Researcher: The target is a Macro domain-containing protein from Anaerolineaceae: MSQCIRSTNLSPQASLEICQGDITLEAVDAVVNAANAHLIHGGGVAAAIARRAGLPLDKESREWVQQHGPVTHTAPALTSAGAMPARYVIHAVGPIWGEGSEEPRLAETIHAVLALASQNGFASLAFPAISTGIYGFPKQLAAPIFFNTIQSYFTAEPESSIKLVRIVLYDQATLDAFLGEFDRWTANR
The starting nanobody, numbered sequentially like the target, is: EVQLVESGGGLVQPGGSLRLSCAASGYTFDTGMAGWYRQAPGKGREFVAAIDWYGITEYADSVKGRFTISRDNSKNTVYLQMNSLRAEDTAVYYCAADKGPLLEEVYWGQGTQVTVSS

This is the structural model for those sequences.
């Protein structure tokens, strides 16, 4: 179970929390996976999710790509969460740093996840720090994109089913970066 | 102590090829993601390629079709085969390896210089 350290309201009905913990243990409607386009979960957060969820997640991942082709920034995939406490996993493919247009693509990725979650009537959602691992997105740049995109979503979609958005971070360095940027973000809005 | 040691850099003509190697000690490449980054003078460090536990690869658009990342688990070594090199590929190339699942930090090597010039 994660420990939530910062919180703010996104709307009268929805909140954002910044939490420290293991995202694979979140008891939410959907956990977001930092996936590759082929949904072959061989490292980072994706490997942790696949290991906890077990064979159903890997099987459903392969079936999804077989039916729809590779995942894009704007069309995340949905699978069951297998043995995880979450009900579903939303597999999002974030940008690779150095490709160009990384900042708008990260925003597109986060938005598409929120849209898919809302379309499925989910009330709670947990994100990792997409793209900030080996894909190289600088953590201090990624954090405000999460915050701005999430807030903008709820401003545009007041009827969304989503009541809780968590950003769940395991390592202290990533957590410290997100908390620092969160405090800056809240002071300036 | 984890150490990543790059080798294989050097001076090469445009259109030429180089193969970079990254040997690890204190880390086993078949348990996580590994990759290559590069940093040209006056620029930020940028992603080049990555390979995961299953051998699935990702490439920056600028190198797709020219560079190939691979792994030899028996030698605990990751490679970057660089073909059709261009002046803009000139950079210090760094090996990187994830510190583990759930962690968003990486180990870095010291880097190897690749220079592409006439």
């Amino acid at each position: 179970m994660s420990q939530c350290i910062r919180s703010t309201n996104l709307s009268p009905q929805a909140s954002l929390e910044i939490c420290q913990g293991d995202i694979t243990l979140e008891a939410v409607d959907a956990v977001v996976n930092a996936a590759n386009a082929h949904l072959i979960h061989g490292g980072g957060v994706a490997a942790a999710i696949a290991r906890r969820a077990g064979l159903p997640l890997d099987k459903e991942s392969r079936e999804w790509v077989q039916q729809h082709g590779p995942v894009t920034h704007t069309a995340p995939a949905l699978t069951s969460a297998g043995a995880m406490p979450a009900r579903y996993v939303i597999h999002a493919v974030g940008p690779i740093w150095g490709e160009g247009s990384e900042e708008p693509r990260l925003a597109e990725t986060i938005h598409a996840v929120l849209a898919l979650a809302s379309q499925n009537g989910f009330a709670s959602l947990a994100f990792p720090a997409i793209s900030t691992g080996i894909y190289g997105f600088p953590k201090q740049l990624a954090a405000p994109i999460f915050f701005n995109t999430i807030q903008s979503y709820f401003t545009a979609e007041p009827e969304s089913s989503i009541k809780l958005v968590r950003i769940v971070l395991y390592d202290q360095a990533t957590l410290d970066a997100f908390l620092g940027e969160f405090d800056r973000w809240t002071a300036n809005r | 102590e984890v150490q990543l040691v790059e080798s294989g850099g050097g001076l090469v003509q445009p259109g030429g090829s180089l193969r970079l190697s990254c040997a690890a000690s204190g880390y086993t490449f078949d348990t996580g993601m590994a990759g290559w980054y590069r940093q040209a003078p006056g620029k930020g460090r940028e992603f080049v390629a990555a390979i995961d536990w299953y051998g699935i690869t990702e490439y920056a658009d600028s190198v797709k079709g020219r560079f190939t990342i691979s792994r030899d688990n028996s030698k605990n070594t990751v490679y970057l085969q660089m073909n059709s090199l261009r002046a803009e590929d000139t950079a210090v190339y760094y090996c990187a390896a994830d510190k583990g699942p759930l962690l968003e930090e990486v180990y870095w090597g010291q880097g190897t210089q690749v220079t592409v010039s006439s």

Modeller: All structures and binding outcomes here are computed predictions, not measurements.

Researcher: The first design is W53R/L102P/E104D. In the binder's CDR2, W53 meets target G42. In CDR3, L102 touches target D22, A48 and Y170, and E104 hydrogen-bonds to target G133, K139 and D171. Does this variant hold on more tightly?

Modeller: Seemingly not; its predicted grip loosens greatly. No reliable binding position emerges. Proline may distort CDR3, but the three mutations cannot be separated.

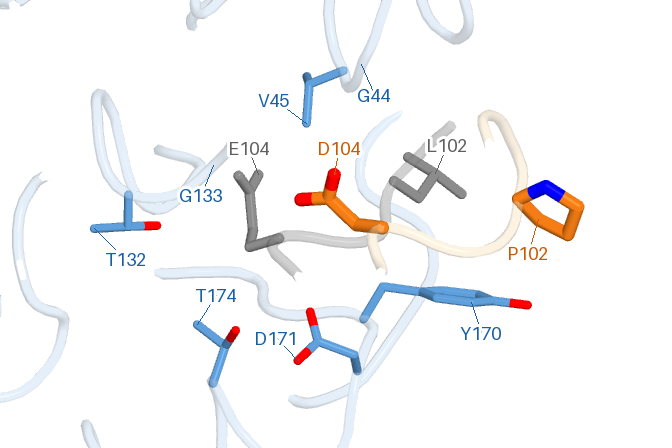
E104D and L102P overlaid on the earlier pose near target G133, Y170 and D171, with old side chains gray, new ones orange and target residues blue. Throughout, dashed lines are the polar contacts of just the one model drawn; a bond that most other predictions lack is treated as absent in the text.

Researcher: In CDR2, I56 rests against target I40, and Y59 grazes target I96. Does I56L/Y59M make the association less stable?

Modeller: No, predicted stability is about the same, so the parent stays. L56 keeps target I40 and adds H38, while M59 has no lasting contact. Exchanging similar hydrophobic side chains at 56 seems to matter little.

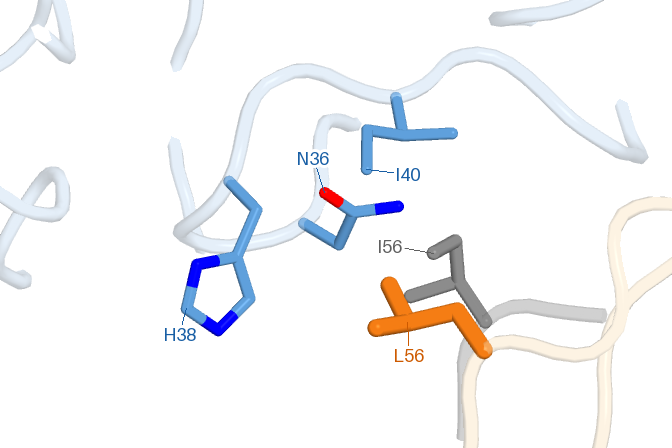
I56L beside target N36, H38 and I40.

Researcher: M33 in CDR1 touches target G43 and I134, and D98 in CDR3 hydrogen-bonds to the target's G44 backbone. Should M33Q/D98E keep, gain or lose binding?

Modeller: It is likely to gain binding, and becomes the parent. Q33 retains target I134, while E98 keeps the G44 bond and reaches G43 and I134. Glutamate's extra carbon may let it fill space while still bonding. Binder L103 also shifts from target Y170 and D171 toward G44, so the credit is uncertain.

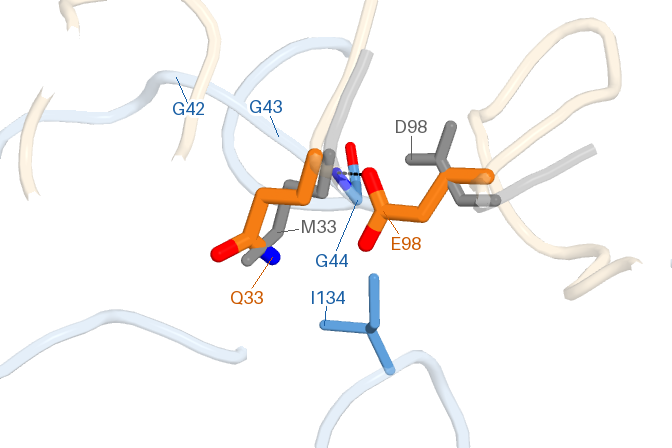
M33Q and D98E near target G43, G44 and I134.

Researcher: W53 bonds backbone to backbone with target G42, and L102 sits among target D22, A48 and Y170. How does W53Q/L102H fare against this parent?

Modeller: It is predicted to fare worse. Q53 still bonds to target G42, but H102 loses A48. A polar ring may suit that partly hydrophobic patch less well than leucine.

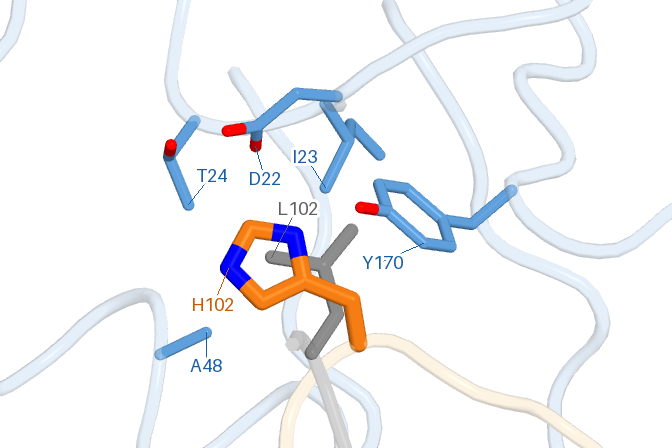
L102H near target D22, A48 and Y170.

Researcher: Binder D52 lies against target G42, and E105 brushes target D171. Does D52F/E105N hold the target more tightly?

Modeller: Seemingly not; the predicted grip is far looser, and the binder finds no dependable placement. Phenylalanine may crowd the target's glycine-rich loop, though removing two negative charges could also matter.

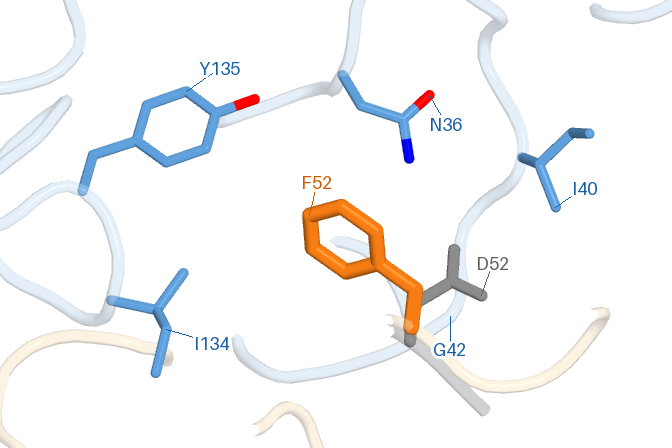
D52F near target I40, G42 and Y135.

Researcher: Binder A96 only skims target I134, while L102 contacts target D22, A48 and Y170. Does A96S/L102G destabilize the association?

Modeller: Yes, the modelled association becomes less stable. S96 remains peripheral. G102 gains a backbone bond to target G44 but gives up leucine's contacts, probably a poor exchange.

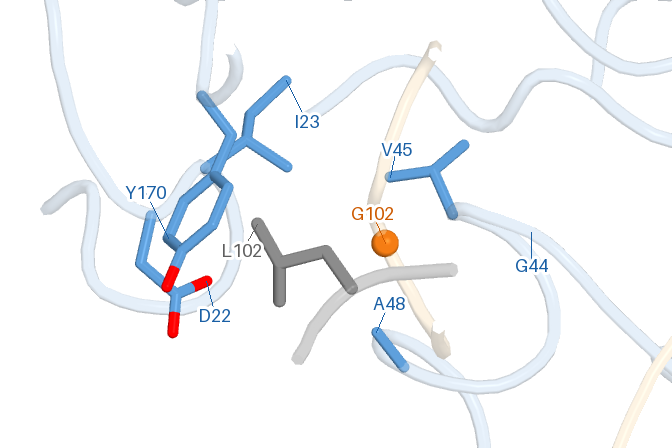
L102G near target D22, G44, A48 and Y170.

Researcher: W53 contacts target G42, P101 touches target Y170 and bonds to R51, and L102 occupies its usual patch. Is W53L/P101G/L102F expected to keep, gain or lose binding?

Modeller: It is likely to lose binding. L53 preserves the contacts with target G42, G101 bonds to G44 instead of its former partners, and F102 adds V45. More contact is not necessarily a better fit, and replacing proline with glycine may make the loop costlier to order.

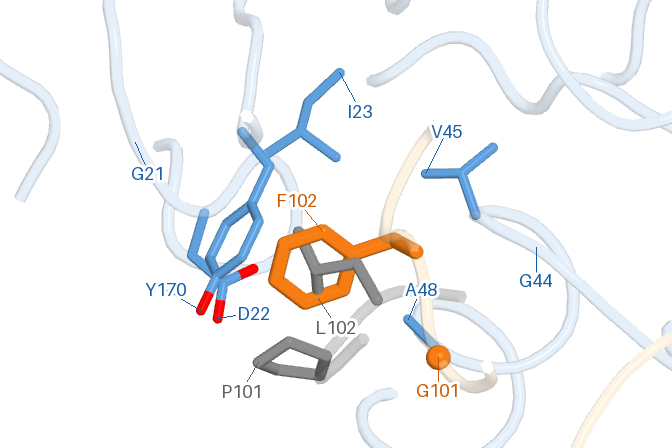
L102F and P101G near target G44, V45, A48 and Y170.

Researcher: D52 touches target G42, L102 spans target D22, A48 and Y170, and L103 lies on target G43 and G44. How does D52S/L102K/L103Y compare with the parent?

Modeller: It fares worse in the prediction. S52 stays against target G42, and Y103 moves to Y170 and D171. K102 forms a salt bridge with target D22, but loses A48 and approaches the target's positive R52, which may cancel the benefit.

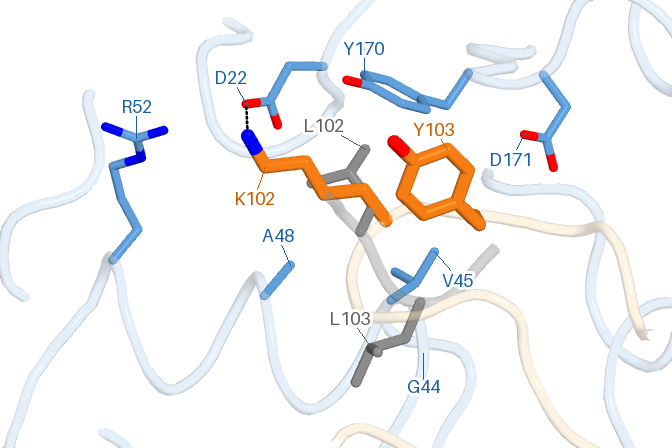
L102K and L103Y near target D22, R52, Y170 and D171.

Researcher: With W53 on target G42 and L103 on target G43 and G44, does W53R/L103V hold on more tightly?

Modeller: Seemingly yes, by a large predicted margin, and it becomes the parent. R53 keeps the same contacts with target G42, while V103 settles against Y170 and D171. Binder P101 gains a backbone bond to target V45, and binder E104 regains its bond to G133. The shorter, branched valine may seat CDR3 better, though arginine could contribute. Evidently W53R, also in the first design, can be accommodated.

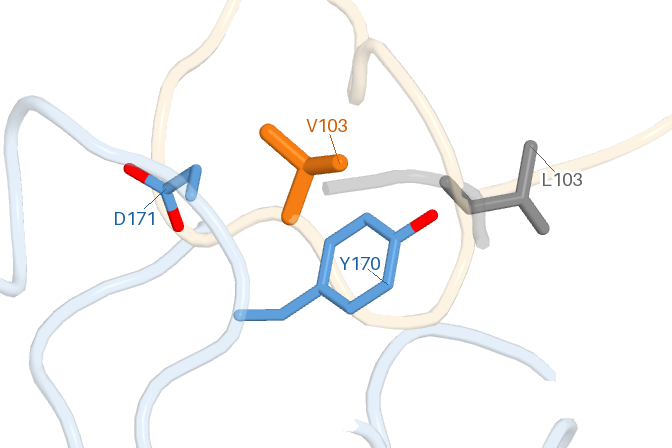
L103V beside target Y170 and D171, with the old binder overlaid on the new pose.

Researcher: R53 now lies on target G42, and L102 still meets target D22, A48 and Y170. Does R53G/L102F make the association less stable?

Modeller: Yes, it is predicted to be much less stable. G53 retains the backbone bond but no longer nestles against target G42. F102 adds target T24, while binder E104 loses its bond to K139. A more flexible CDR2 and a bulky ring in CDR3 could both hurt.

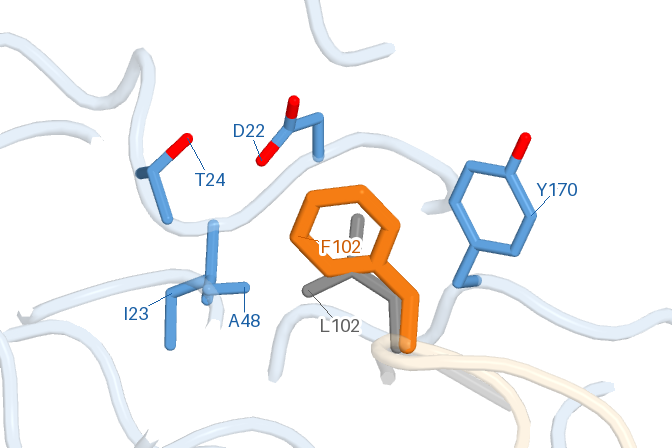
L102F near target D22, T24, A48 and Y170.

Researcher: R53 bonds to target G42, and Y54 covers target I40, H41 and G42. Would R53H/Y54F keep, gain or lose binding?

Modeller: It is likely to keep it, leaving the parent unchanged. Both new residues preserve those contacts. The bond at 53 uses backbone atoms, which histidine also supplies, and the hydroxyl at 54 appears dispensable.

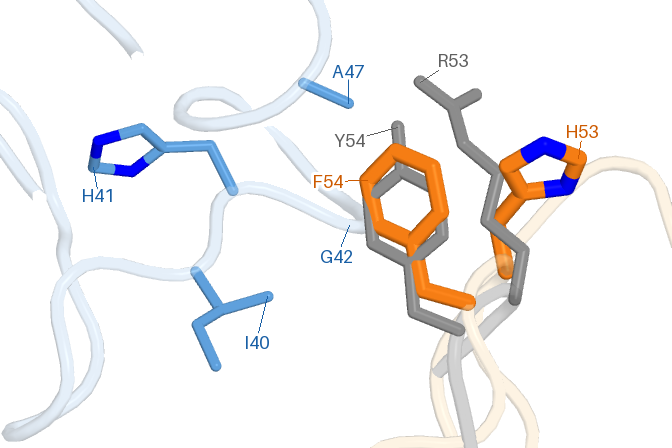
Y54F and R53H beside target I40, H41 and G42.

Researcher: I56 touches target I40, E104 bonds to target G133, K139 and D171, and V106 in CDR3 grazes target I134. How does I56Y/E104D/V106L fare?

Modeller: It is predicted to fare better and is carried forward. Y56 spreads across target N36, H38 and I40, hydrogen-bonding to H38. D104 bonds to target T132 and keeps its backbone bond to D171, despite their like charges. L106 makes fuller contact with target I134. The longer side chains at 56 and 106 plausibly fill gaps, but no single mutation can take the credit.

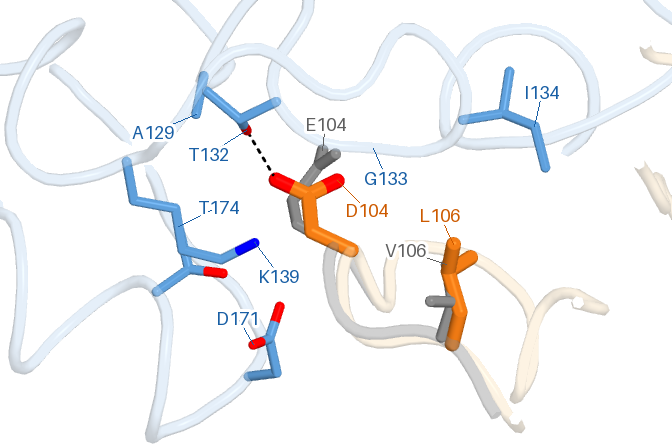
E104D and V106L near target T132, G133, I134 and D171.

Researcher: In CDR1, G32 has no consistent target contact and A34 skims target I134. E98 touches target G43 and bonds to G44. Does G32L/A34G/E98R grip more tightly?

Modeller: Seemingly not; its modelled grip loosens. Neither L32 nor G34 engages the target. R98 touches target G44 without the hydrogen bond, and binder E105 loses a salt bridge to K139. Arginine probably cannot replace a carboxylate that accepts a bond from the backbone.

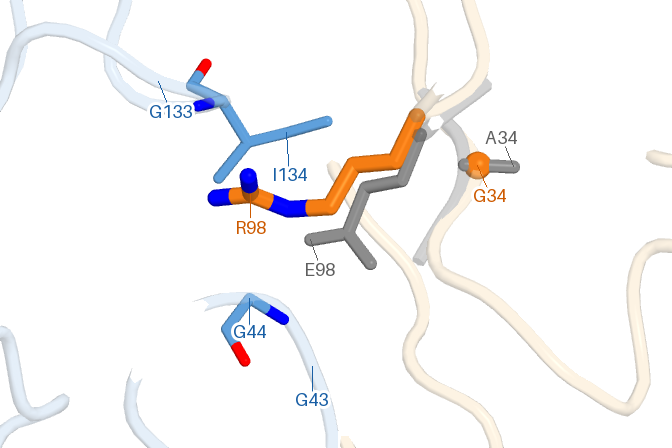
E98R and A34G near target G43, G44 and I134.

Researcher: Binder D52 now hydrogen-bonds to the target's G42 backbone, and L102 contacts target D22, A48 and Y170. Does D52Y/L102I destabilize the association?

Modeller: Yes, predicted stability falls sharply. Y52 touches target G42 without that bond, and I102 trades A48 for V45. As with phenylalanine, a ring at 52 may be too large, and even leucine's isomer may fit differently enough to matter.

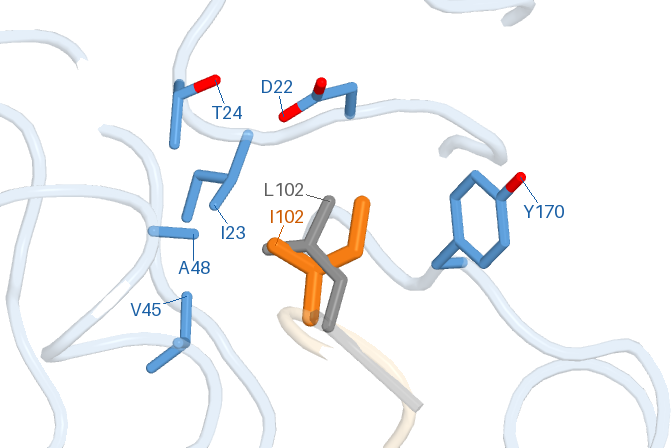
L102I near target D22, V45, A48 and Y170.

Researcher: A34 grazes target I134, D104 bonds to target T132 and D171, and E105 pairs with target K139 and touches A173. Should A34S/D104G/E105D keep, gain or lose binding?

Modeller: It is likely to keep it, so the parent stands. S34 stays marginal, and D105 preserves the salt bridge. G104 loses target T132 but makes backbone bonds to K139 and D171. Removing a negative charge near target D171 may offset the lost contacts.

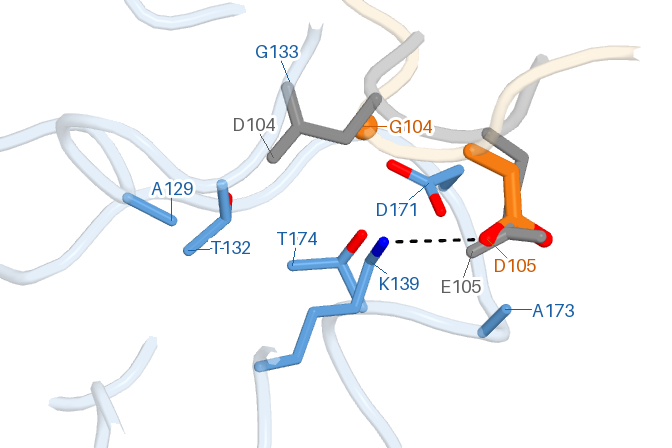
D104G and E105D near target T132, K139 and D171.

Researcher: Y54 rests on target H41 and G42, and Y56 covers target N36, H38 and I40. How does Y54S/Y56S compare with the parent?

Modeller: The prediction is that it fares worse. Both serines merely brush target I40, and binder D52 loses its bond to G42. Serine seems too short to cover this loop as the two rings did.

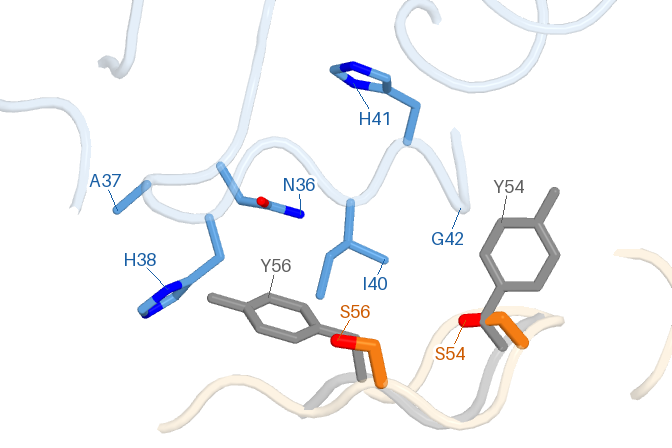
Y56S and Y54S near target H38, I40, H41 and G42.

Researcher: Y54 contacts target H41 and G42, while Y59 lightly touches target I96 and E99. Does Y54S/Y59V hold on more tightly?

Modeller: Seemingly not; its predicted grip stays similar, and the parent remains. S54 again only brushes target I40, V59 grazes E99, and binder D52 again loses its bond. Since Y54S is tolerated here, the previous loss probably came from removing Y56, or both rings together.

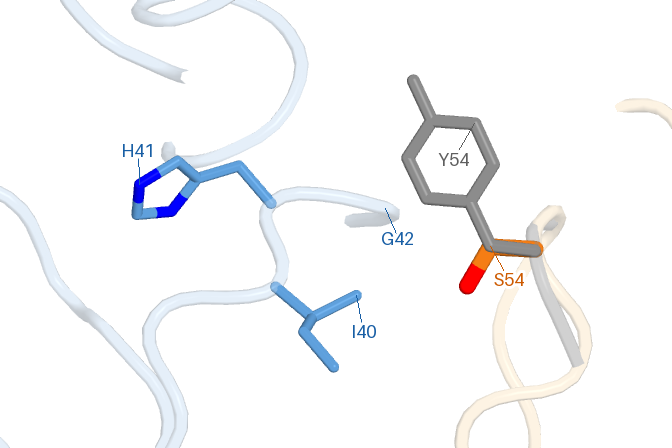
Y54S beside target I40, H41 and G42.

Researcher: Which design is best overall?

Modeller: The one combining M33Q/D98E, W53R/L103V and I56Y/E104D/V106L, predicted to bind far better than the start: EVQLVESGGGLVQPGGSLRLSCAASGYTFDTGQAGWYRQAPGKGREFVAAIDRYGYTEYADSVKGRFTISRDNSKNTVYLQMNSLRAEDTAVYYCAAEKGPLVDELYWGQGTQVTVSS

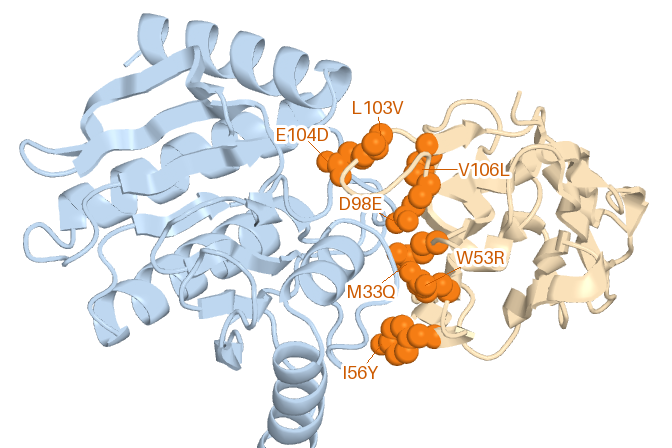
The final complex, with the target pale blue, the binder pale orange and side chains differing from the start as orange spheres.

Researcher: What does this target want from a binder?

Modeller: The predictions favor close coverage of its loop from N36 to G44. That means a small, polar aspartate at binder 52, a backbone bond from 53 to target G42, tyrosine at 56 against H38 and I40, and glutamate at 98 bonding to G44. Binder Q33, L106 and framework Y37 surround target I134.

In CDR3, they favor leucine at 102 against target D22, A48 and Y170, compact valine at 103, and an acidic residue at 105 for target K139. Binder positions 34, 54, 59 and 104 appear more forgiving.

They disfavor aromatic rings at 52, glycine at 53, arginine at 98 and stripping both rings from 54 and 56. Every design replacing L102 also has weaker predicted binding. These mutations always came with others, so each preference remains an inference.